Interviewer: The target is the lineage-specific thermal regulator protein from Clostridia, and the binder is an antibody Fv with a heavy chain (HC) and a light chain (LC), each numbered sequentially.
Target sequence: MVNILTSKDSFKFRIVELILLAMLKNEDKYGYQISQEVSDLSNGYLCLKEGSMYPVLYKLMEKGYIKSRTEKIGEKRTRVYYHLEDSGREYLKETKSNYINNVKIICKIAEISKDELFSSET
Starting Fv, the first baseline: VH: EVQLVESGAEVKKPGASVKVSCKASGYIFLQYVMHWVRQAPGQRLEWMGWILPINGETKYSQKFQDRVTITRDTSASTAYMELSSLRSEDTAIYYCARPIPGEDGDPDIIELDALAYWGQGTLVTVSS VL: QSALTQPASVSGSPGQSITISCTGTSSDIGGFDYVSWFQQHPGKAPKLMLYDVSKRPSGVSSRFSGSKSGNTASLTISGLQAEDEADYYCSSLTDSDTIVFGGGTKLTVL

A model of the two together, with the target as the first chain:
């Protein structure tokens, strides 16, 4: 029997993967920009720390799903921007689909109704 | 701690090539350029080039551009310098070196100079 | 283009101050504030003593100071000590994102 329990880090890795691919869908961004935009979209509930975010970015680059480019931002400084490749766009579709299935399974197991999932909190 | 560990000493004949490795540890390899600098016995430091590991971009000294190739293996956190068509005057210690961290701590901003960390050096001897 | 110009040697007595010059062009020292200084003892890798003309890395003595005027950068060592006897190199980033080193200066402490 293969152990089907994923590590906590592996599960977080997949969530961070989905978020990063989604944030790069429509434009190239630098890493700090992604972190700030995620924080803004989530009203501070999601914080992509450098220690979590950059390893996932670099893994996605290793697999060819994103690429980097550089821009000059001063006399001797350059900034790295990330770009979602076409293969990465296909992977985003797969990752999104898998996440939806996982959410459905978890909701079934935890007996979370559709109304609970989409209710407003204040 | 930052460590740069270079490959062992080499003895080569004129006309051959040499490939020196520099294995990085203690930091995220993709976030810093890696420089190569050589020093012949009793001579000054000579800058050879740099590589940016995240995308493989290189810059070479005009003196060496026709004979040097700098590469990296990102999965091994290792940079390489290959010097071809060796001559006796290429006998030198070859160093890899990495810049000081940027003051703002932004991993997406790449510093090009202020070489704070150095490998131990690799002696390459070219003799017939 | 060429190496930055440094004097071949300088000397001083313990407790004195000395200055090592490094002269370049408008394409390096003259155009930018990206001058570094390195100390090298025999058989050792270079050690960064100063960067960005005058900044000291953590752990470098305040006896080492740097300045620049026009195309010439200077390293000043005050309160000379025997262990300061070494070779000293300047370097500069160029306008083409390359590095150029000086020819080196042997400092003797007498």
The effects on binding described here are believable but only computed, as are the structures; nothing has been measured.
Step 1 is HC p.Ile28Thr, in CDR-H1. What does it do?

Designer: It is predicted to be harmless, with no real change in binding, so the baseline stays as it is. Ile28 has no steady contact with the target. Thr28 rests against the target's Tyr58, and elsewhere HC Glu111 gains a salt bridge with the target's Lys76. Perhaps these additions are too marginal to matter: a small, partly polar side chain offers an aromatic ring only a modest contact.

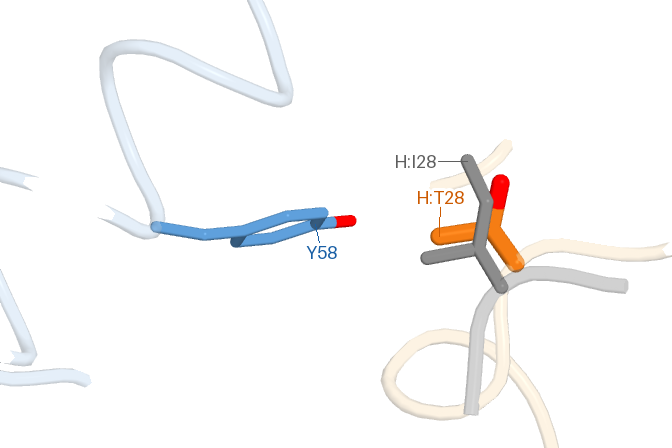
Step 1, HC p.Ile28Thr near target Tyr58, with the old side chain in gray, the new one in orange and the target in blue. In every panel, a dashed line is a polar contact in that particular model; a bond that most other predictions lack is treated as absent in the text.

Interviewer: Step 2 puts a charge into CDR-H3, with HC p.Gly105Asp. Does binding respond?

Designer: Hardly; the mutation is predicted to be neutral, and the baseline is kept. Gly105 has no side chain to offer and makes no steady contact. Asp105 only grazes the target's Tyr32. The new negative charge finds no positive partner in the model, which probably explains why it earns so little.

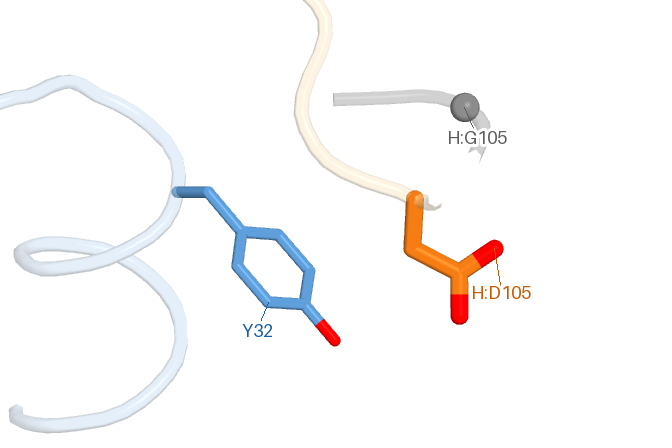
Step 2, HC p.Gly105Asp near target Tyr32, with the old binder laid onto the new pose.

Interviewer: Step 3 moves to the light chain: LC p.Phe32Leu in CDR-L1. What is lost with the aromatic ring?

Designer: Nothing that shows. Binding is predicted to stay about level, and the baseline is unchanged. Phe32 lies against the target's Glu75, and Leu32 does the same. Glu75 is charged, so a greasy neighbor of either shape likely gains little from it beyond simple contact.

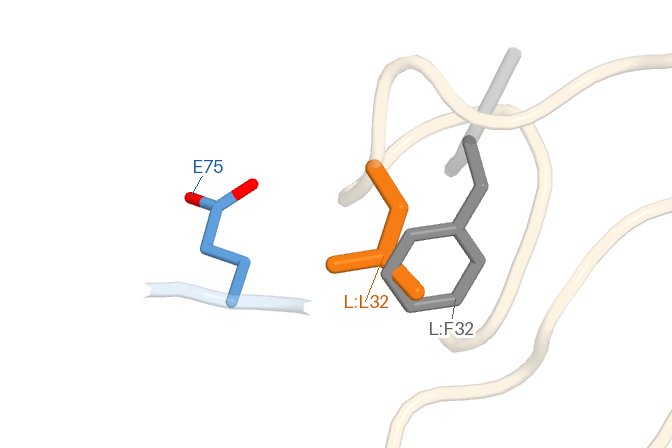
Step 3, LC p.Phe32Leu beside target Glu75.

Interviewer: Step 4 enlarges a residue in CDR-H2, with HC p.Leu52Trp. Is there room for it?

Designer: Apparently not, since this mutation is predicted to diminish binding. The baseline keeps Leu52, which makes only slight contact with the target's Thr70. With Trp52 the model settles on no reliable placement, so its new contacts can't be read. The likeliest reason is size: tryptophan is much bulkier than leucine.

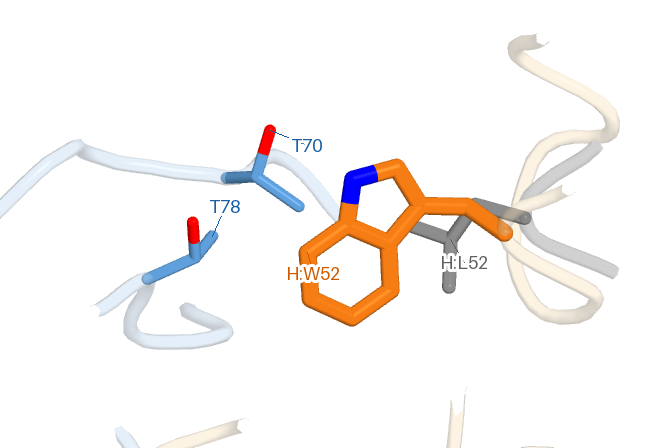
Step 4, HC p.Leu52Trp near target Thr70 and Thr78.

Interviewer: In step 5, HC p.Leu112Asp swaps a greasy residue for an acidic one near the end of CDR-H3. The effect?

Designer: Predicted to be harmless, and not carried forward. Neither Leu112 nor Asp112 makes a steady contact with the target. The one gain is elsewhere, where HC Asn55 forms a hydrogen bond to the target's Ser68. A side chain that isn't engaged can plausibly change character at little cost.

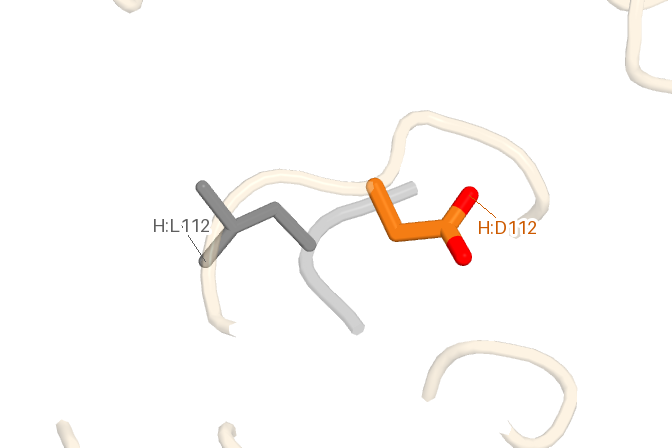
Step 5, HC p.Leu112Asp, with the old binder laid onto the new pose and no target residue close enough to draw.

Interviewer: Step 6 returns to CDR-L1 with LC p.Phe32Tyr. Does a hydroxyl help where Phe32 meets Glu75?

Designer: No help is predicted, and no harm either; the baseline still has Phe32. Tyr32 touches the target's Glu75 more lightly than Phe32 does, and no hydrogen bond appears. Tyrosine keeps the ring and adds polarity, yet the result matches that of leucine, which suggests that this position has little influence.

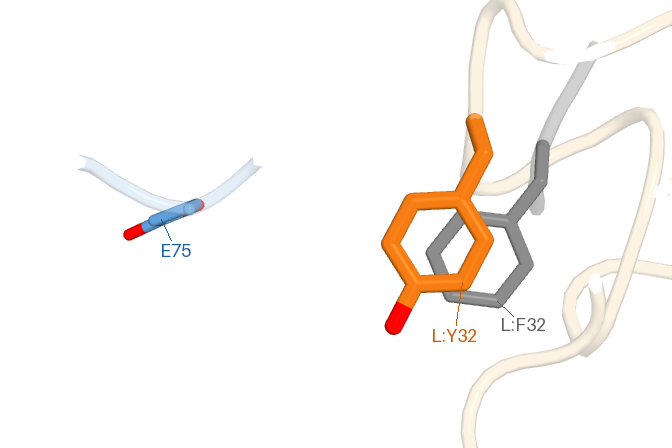
Step 6, LC p.Phe32Tyr beside target Glu75.

Interviewer: Step 7 is LC p.Pro57Ala, in CDR-L2. Does this residue reach the target at all?

Designer: Not in the models, before or after, and the mutation is predicted to leave binding essentially unchanged. The baseline stands. A contact does appear at a distance, with HC Ile54 now also resting on the target's Tyr58, but it brings no visible benefit. A residue without target contacts can be expected to have little direct say.

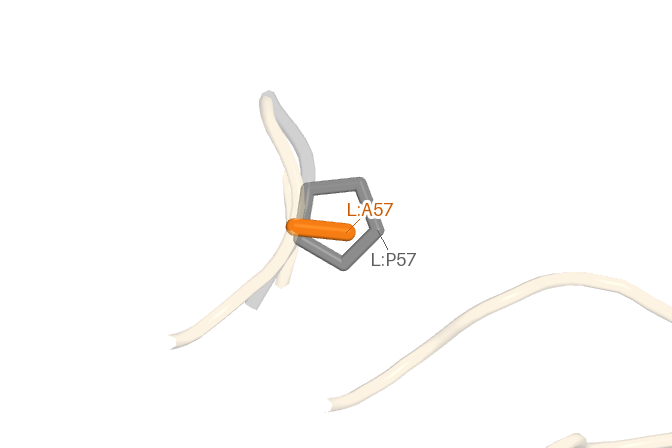
Step 7, LC p.Pro57Ala, with no target residue close enough to draw.

Interviewer: Step 8 is HC p.Ile110Thr, in the middle of CDR-H3. What does Ile110 do in the baseline?

Designer: It matters, because the mutation is predicted to be harmful and is dropped. Ile110 packs against the target's Val80, while its backbone pairs with the backbone of Thr78. With Thr110 the model gives no dependable pose. Threonine is smaller and more polar, so it probably suits a greasy neighbor like Val80 less well.

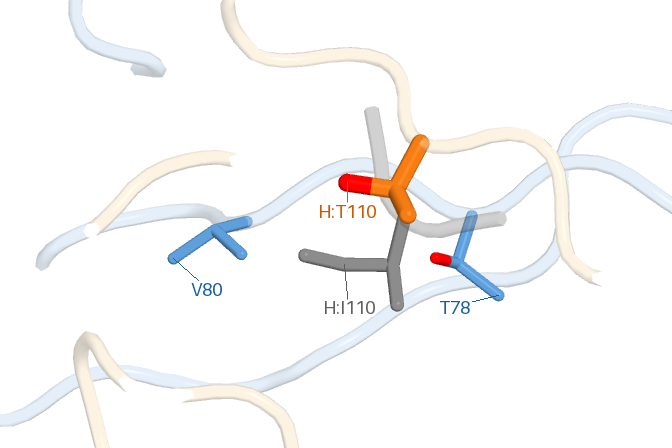
Step 8, HC p.Ile110Thr near target Thr78 and Val80.

Interviewer: Step 9 trims a polar residue in CDR-H2, with HC p.Asn55Ser. Better or worse?

Designer: Neither; it is predicted to be harmless, and Asn55 remains in the baseline. Asn55 lightly touches the target's Ser68 and Thr70, whereas Ser55 touches only Ser68. Meanwhile HC Glu57 picks up a hydrogen bond to Thr70. One small polar residue replaces another at the edge of the contact, so a flat result seems reasonable.

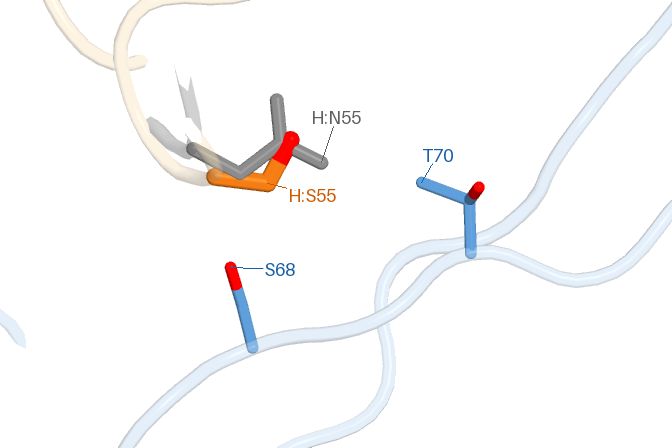
Step 9, HC p.Asn55Ser near target Ser68 and Thr70.

Interviewer: Step 10 keeps the charge and lengthens the side chain: HC p.Asp108Glu, in CDR-H3. Is that a gentle change?

Designer: Far from it. The mutation is predicted to diminish binding strongly, and the baseline keeps Asp108. That residue is the busiest in the interface: its side chain hydrogen-bonds to the target's Tyr54 and to the backbone of Gly31 and Tyr32, it packs on Tyr30, and its own backbone pairs with that of Val80. Glu108 has no confident placement. As the charge is the same, the extra length is the likely culprit.

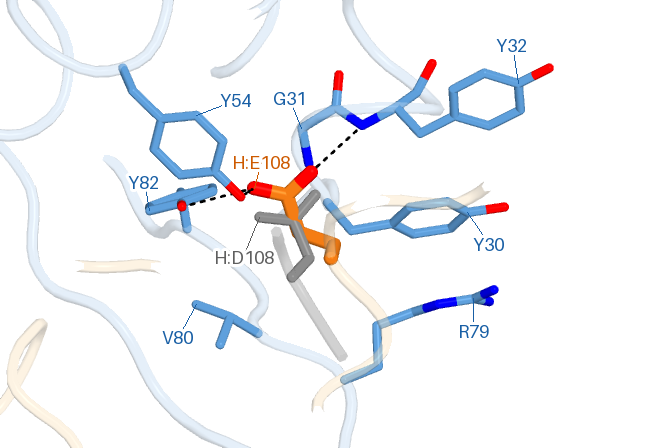
Step 10, HC p.Asp108Glu among target Tyr30, Gly31, Tyr32, Tyr54, Arg79, Val80 and Tyr82.

Interviewer: Step 11 is next door, with HC p.Ile109Trp. Could a large ring cover more of the target?

Designer: The prediction says no: this one is strongly harmful, and Ile109 is retained. Ile109 packs against the target's Ile73 and the side chain of Arg77. Trp109 can't be placed with confidence, so there are no new contacts to compare. Its bulk probably asks for more space than isoleucine leaves.

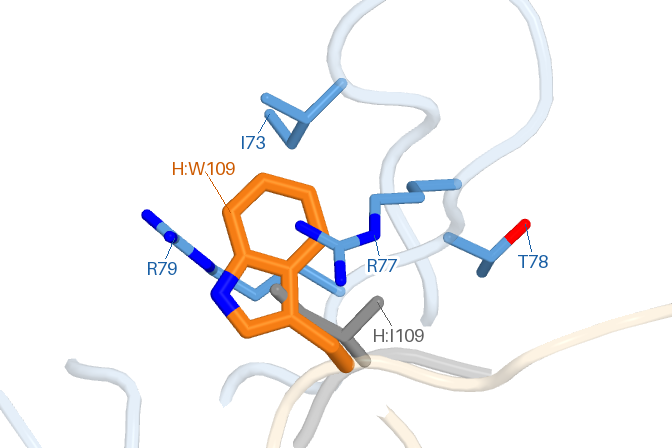
Step 11, HC p.Ile109Trp near target Ile73, Arg77, Thr78 and Arg79.

Interviewer: Step 12 is subtler, HC p.Ile54Leu in CDR-H2. Do two such similar residues differ?

Designer: Not noticeably here. The mutation is predicted to be harmless, and the baseline keeps Ile54. Ile54 packs on the target's Met61 and Tyr82; Leu54 packs on Tyr58, Met61, Ser68 and Val80. The two are equally greasy and similar in size, which fits a level result, even though the list of contacts grows.

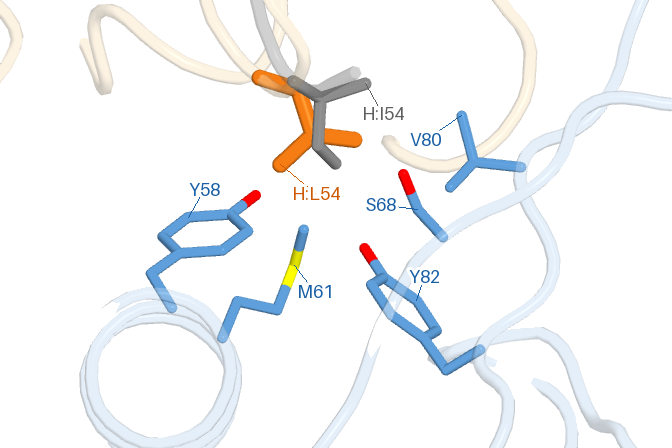
Step 12, HC p.Ile54Leu near target Tyr58, Met61, Ser68, Val80 and Tyr82.

Interviewer: Step 13 shrinks a residue in CDR-H1, with HC p.Val33Ala. What follows?

Designer: This mutation is predicted to boost binding, so it is carried forward and Ala33 joins the baseline. Neither Val33 nor Ala33 steadily contacts the target, so any effect must be indirect. HC Glu57 gains a hydrogen bond to the target's Thr70, and HC Glu111 packs on Arg77. The Glu57 bond also appears with the neutral p.Asn55Ser, so it can't be the whole story. Perhaps the smaller side chain lets neighboring loops settle, but the contacts don't prove it.

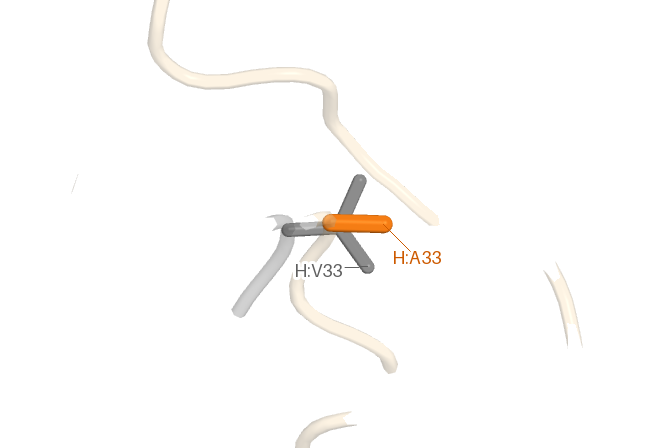
Step 13, HC p.Val33Ala, with no target residue close enough to draw.

Interviewer: Step 14 repeats HC p.Ile54Leu, now on the baseline with Ala33. Is it still neutral?

Designer: No, this time it is predicted to be strongly harmful, and it is left out. Ile54 now packs on the target's Met61 and Val80. Leu54 touches Tyr58, Met61, Ser68 and Val80, the same set as before. The contacts therefore don't explain the drop. What the pair of steps does show is that a mutation's predicted effect can depend on the rest of the design.

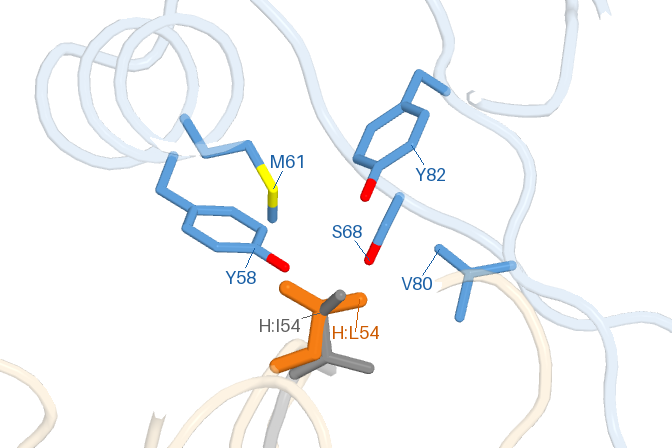
Step 14, HC p.Ile54Leu on the Ala33 baseline, near target Tyr58, Met61, Ser68, Val80 and Tyr82.

Interviewer: Step 15 removes a charge from CDR-L3, with LC p.Asp97Ser. Asp97 has a salt bridge with the target's Lys72, so what becomes of it?

Designer: The salt bridge goes, yet the mutation is predicted to be helpful, and Ser97 enters the baseline. Ser97 hydrogen-bonds to Lys72 and also to the backbone of the target's Glu75, while LC Leu93 now packs on Glu75 too. A plausible reason is that a neutral side chain sits more easily near the negative Glu75 than aspartate does.

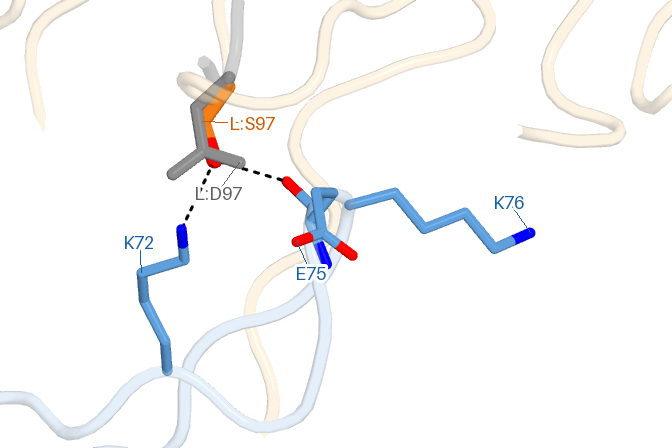
Step 15, LC p.Asp97Ser near target Lys72, Glu75 and Lys76.

Interviewer: Step 16 enlarges its neighbor in the same loop, with LC p.Leu93Phe. Does the ring add anything?

Designer: Nothing clear. It is predicted to be neutral, and Leu93 stays. Both residues pack on the target's Glu75 and Lys76. With Phe93, HC Asp113 comes to rest on Lys76 and LC Tyr34 on Glu75, but Ser97 loses its hydrogen bond to the Glu75 backbone. Those gains and that loss may simply offset each other.

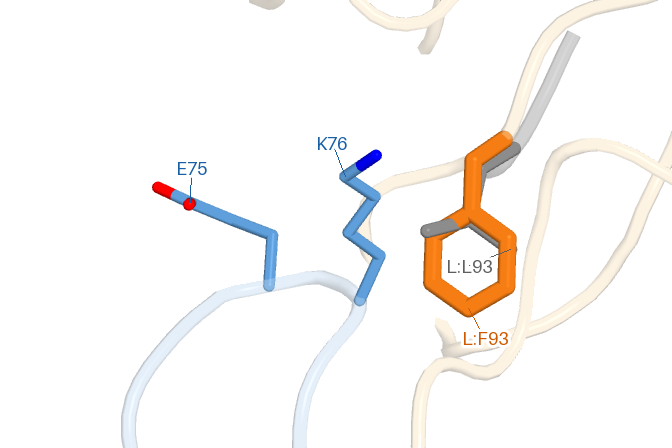
Step 16, LC p.Leu93Phe near target Glu75 and Lys76.

Interviewer: Step 17 revisits CDR-L1 with LC p.Phe32His. Does a more polar ring suit Glu75?

Designer: It is predicted to make no real difference, so Phe32 stays in the baseline. His32 packs on the target's Glu75 just as Phe32 does. LC Asp95, however, now lies close to Glu75, and two negative charges repel. That may cancel whatever the histidine offers.

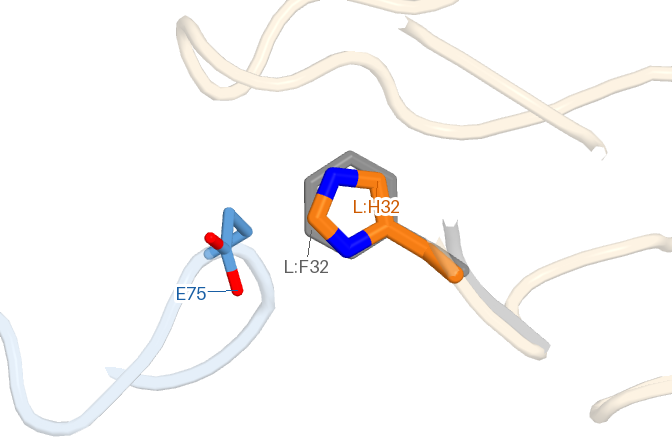
Step 17, LC p.Phe32His beside target Glu75.

Interviewer: Which design is the best overall, then?

Designer: The baseline after step 15, which is the start plus HC p.Val33Ala + LC p.Asp97Ser. It is predicted to bind far better than the start, through an interface modelled with moderate confidence.
Final design: VH: EVQLVESGAEVKKPGASVKVSCKASGYIFLQYAMHWVRQAPGQRLEWMGWILPINGETKYSQKFQDRVTITRDTSASTAYMELSSLRSEDTAIYYCARPIPGEDGDPDIIELDALAYWGQGTLVTVSS VL: QSALTQPASVSGSPGQSITISCTGTSSDIGGFDYVSWFQQHPGKAPKLMLYDVSKRPSGVSSRFSGSKSGNTASLTISGLQAEDEADYYCSSLTDSSTIVFGGGTKLTVL

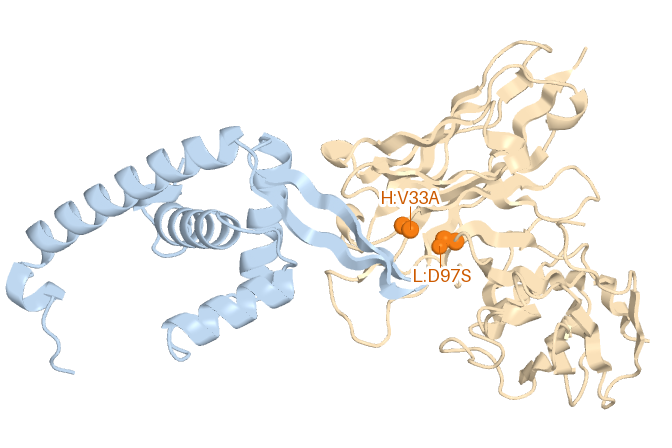
The whole final complex, with the target in pale blue, the binder in pale orange and the side chains that differ from the start as orange spheres.

Interviewer: What does this target want from a binder?

Designer: The predictions favor a CDR-H3 that stays as it is at its core. HC position 108 wants aspartate, short and negative, to reach the target's Tyr54 and the backbone of Gly31 and Tyr32; even glutamate is costly. Position 109 favors isoleucine over bulky tryptophan against Ile73 and Arg77, and position 110 favors greasy isoleucine over threonine against Val80. HC Asp104, in a salt bridge with Arg77, and Pro107, packed on Glu50 and Tyr54, look worth keeping, though neither is tested.

In CDR-H2, tryptophan at position 52 is best avoided, and Ile54 is the safer choice once Ala33 is present. That alanine is favored despite touching nothing on the target.

On the light chain, position 97 favors a small, neutral, polar serine near Lys72 and Glu75. Position 32 accepts phenylalanine, leucine, tyrosine or histidine about equally, so it offers little leverage. The broader lesson is to protect the well-packed center, be wary of added bulk there, and retest even a mild mutation whenever the baseline changes.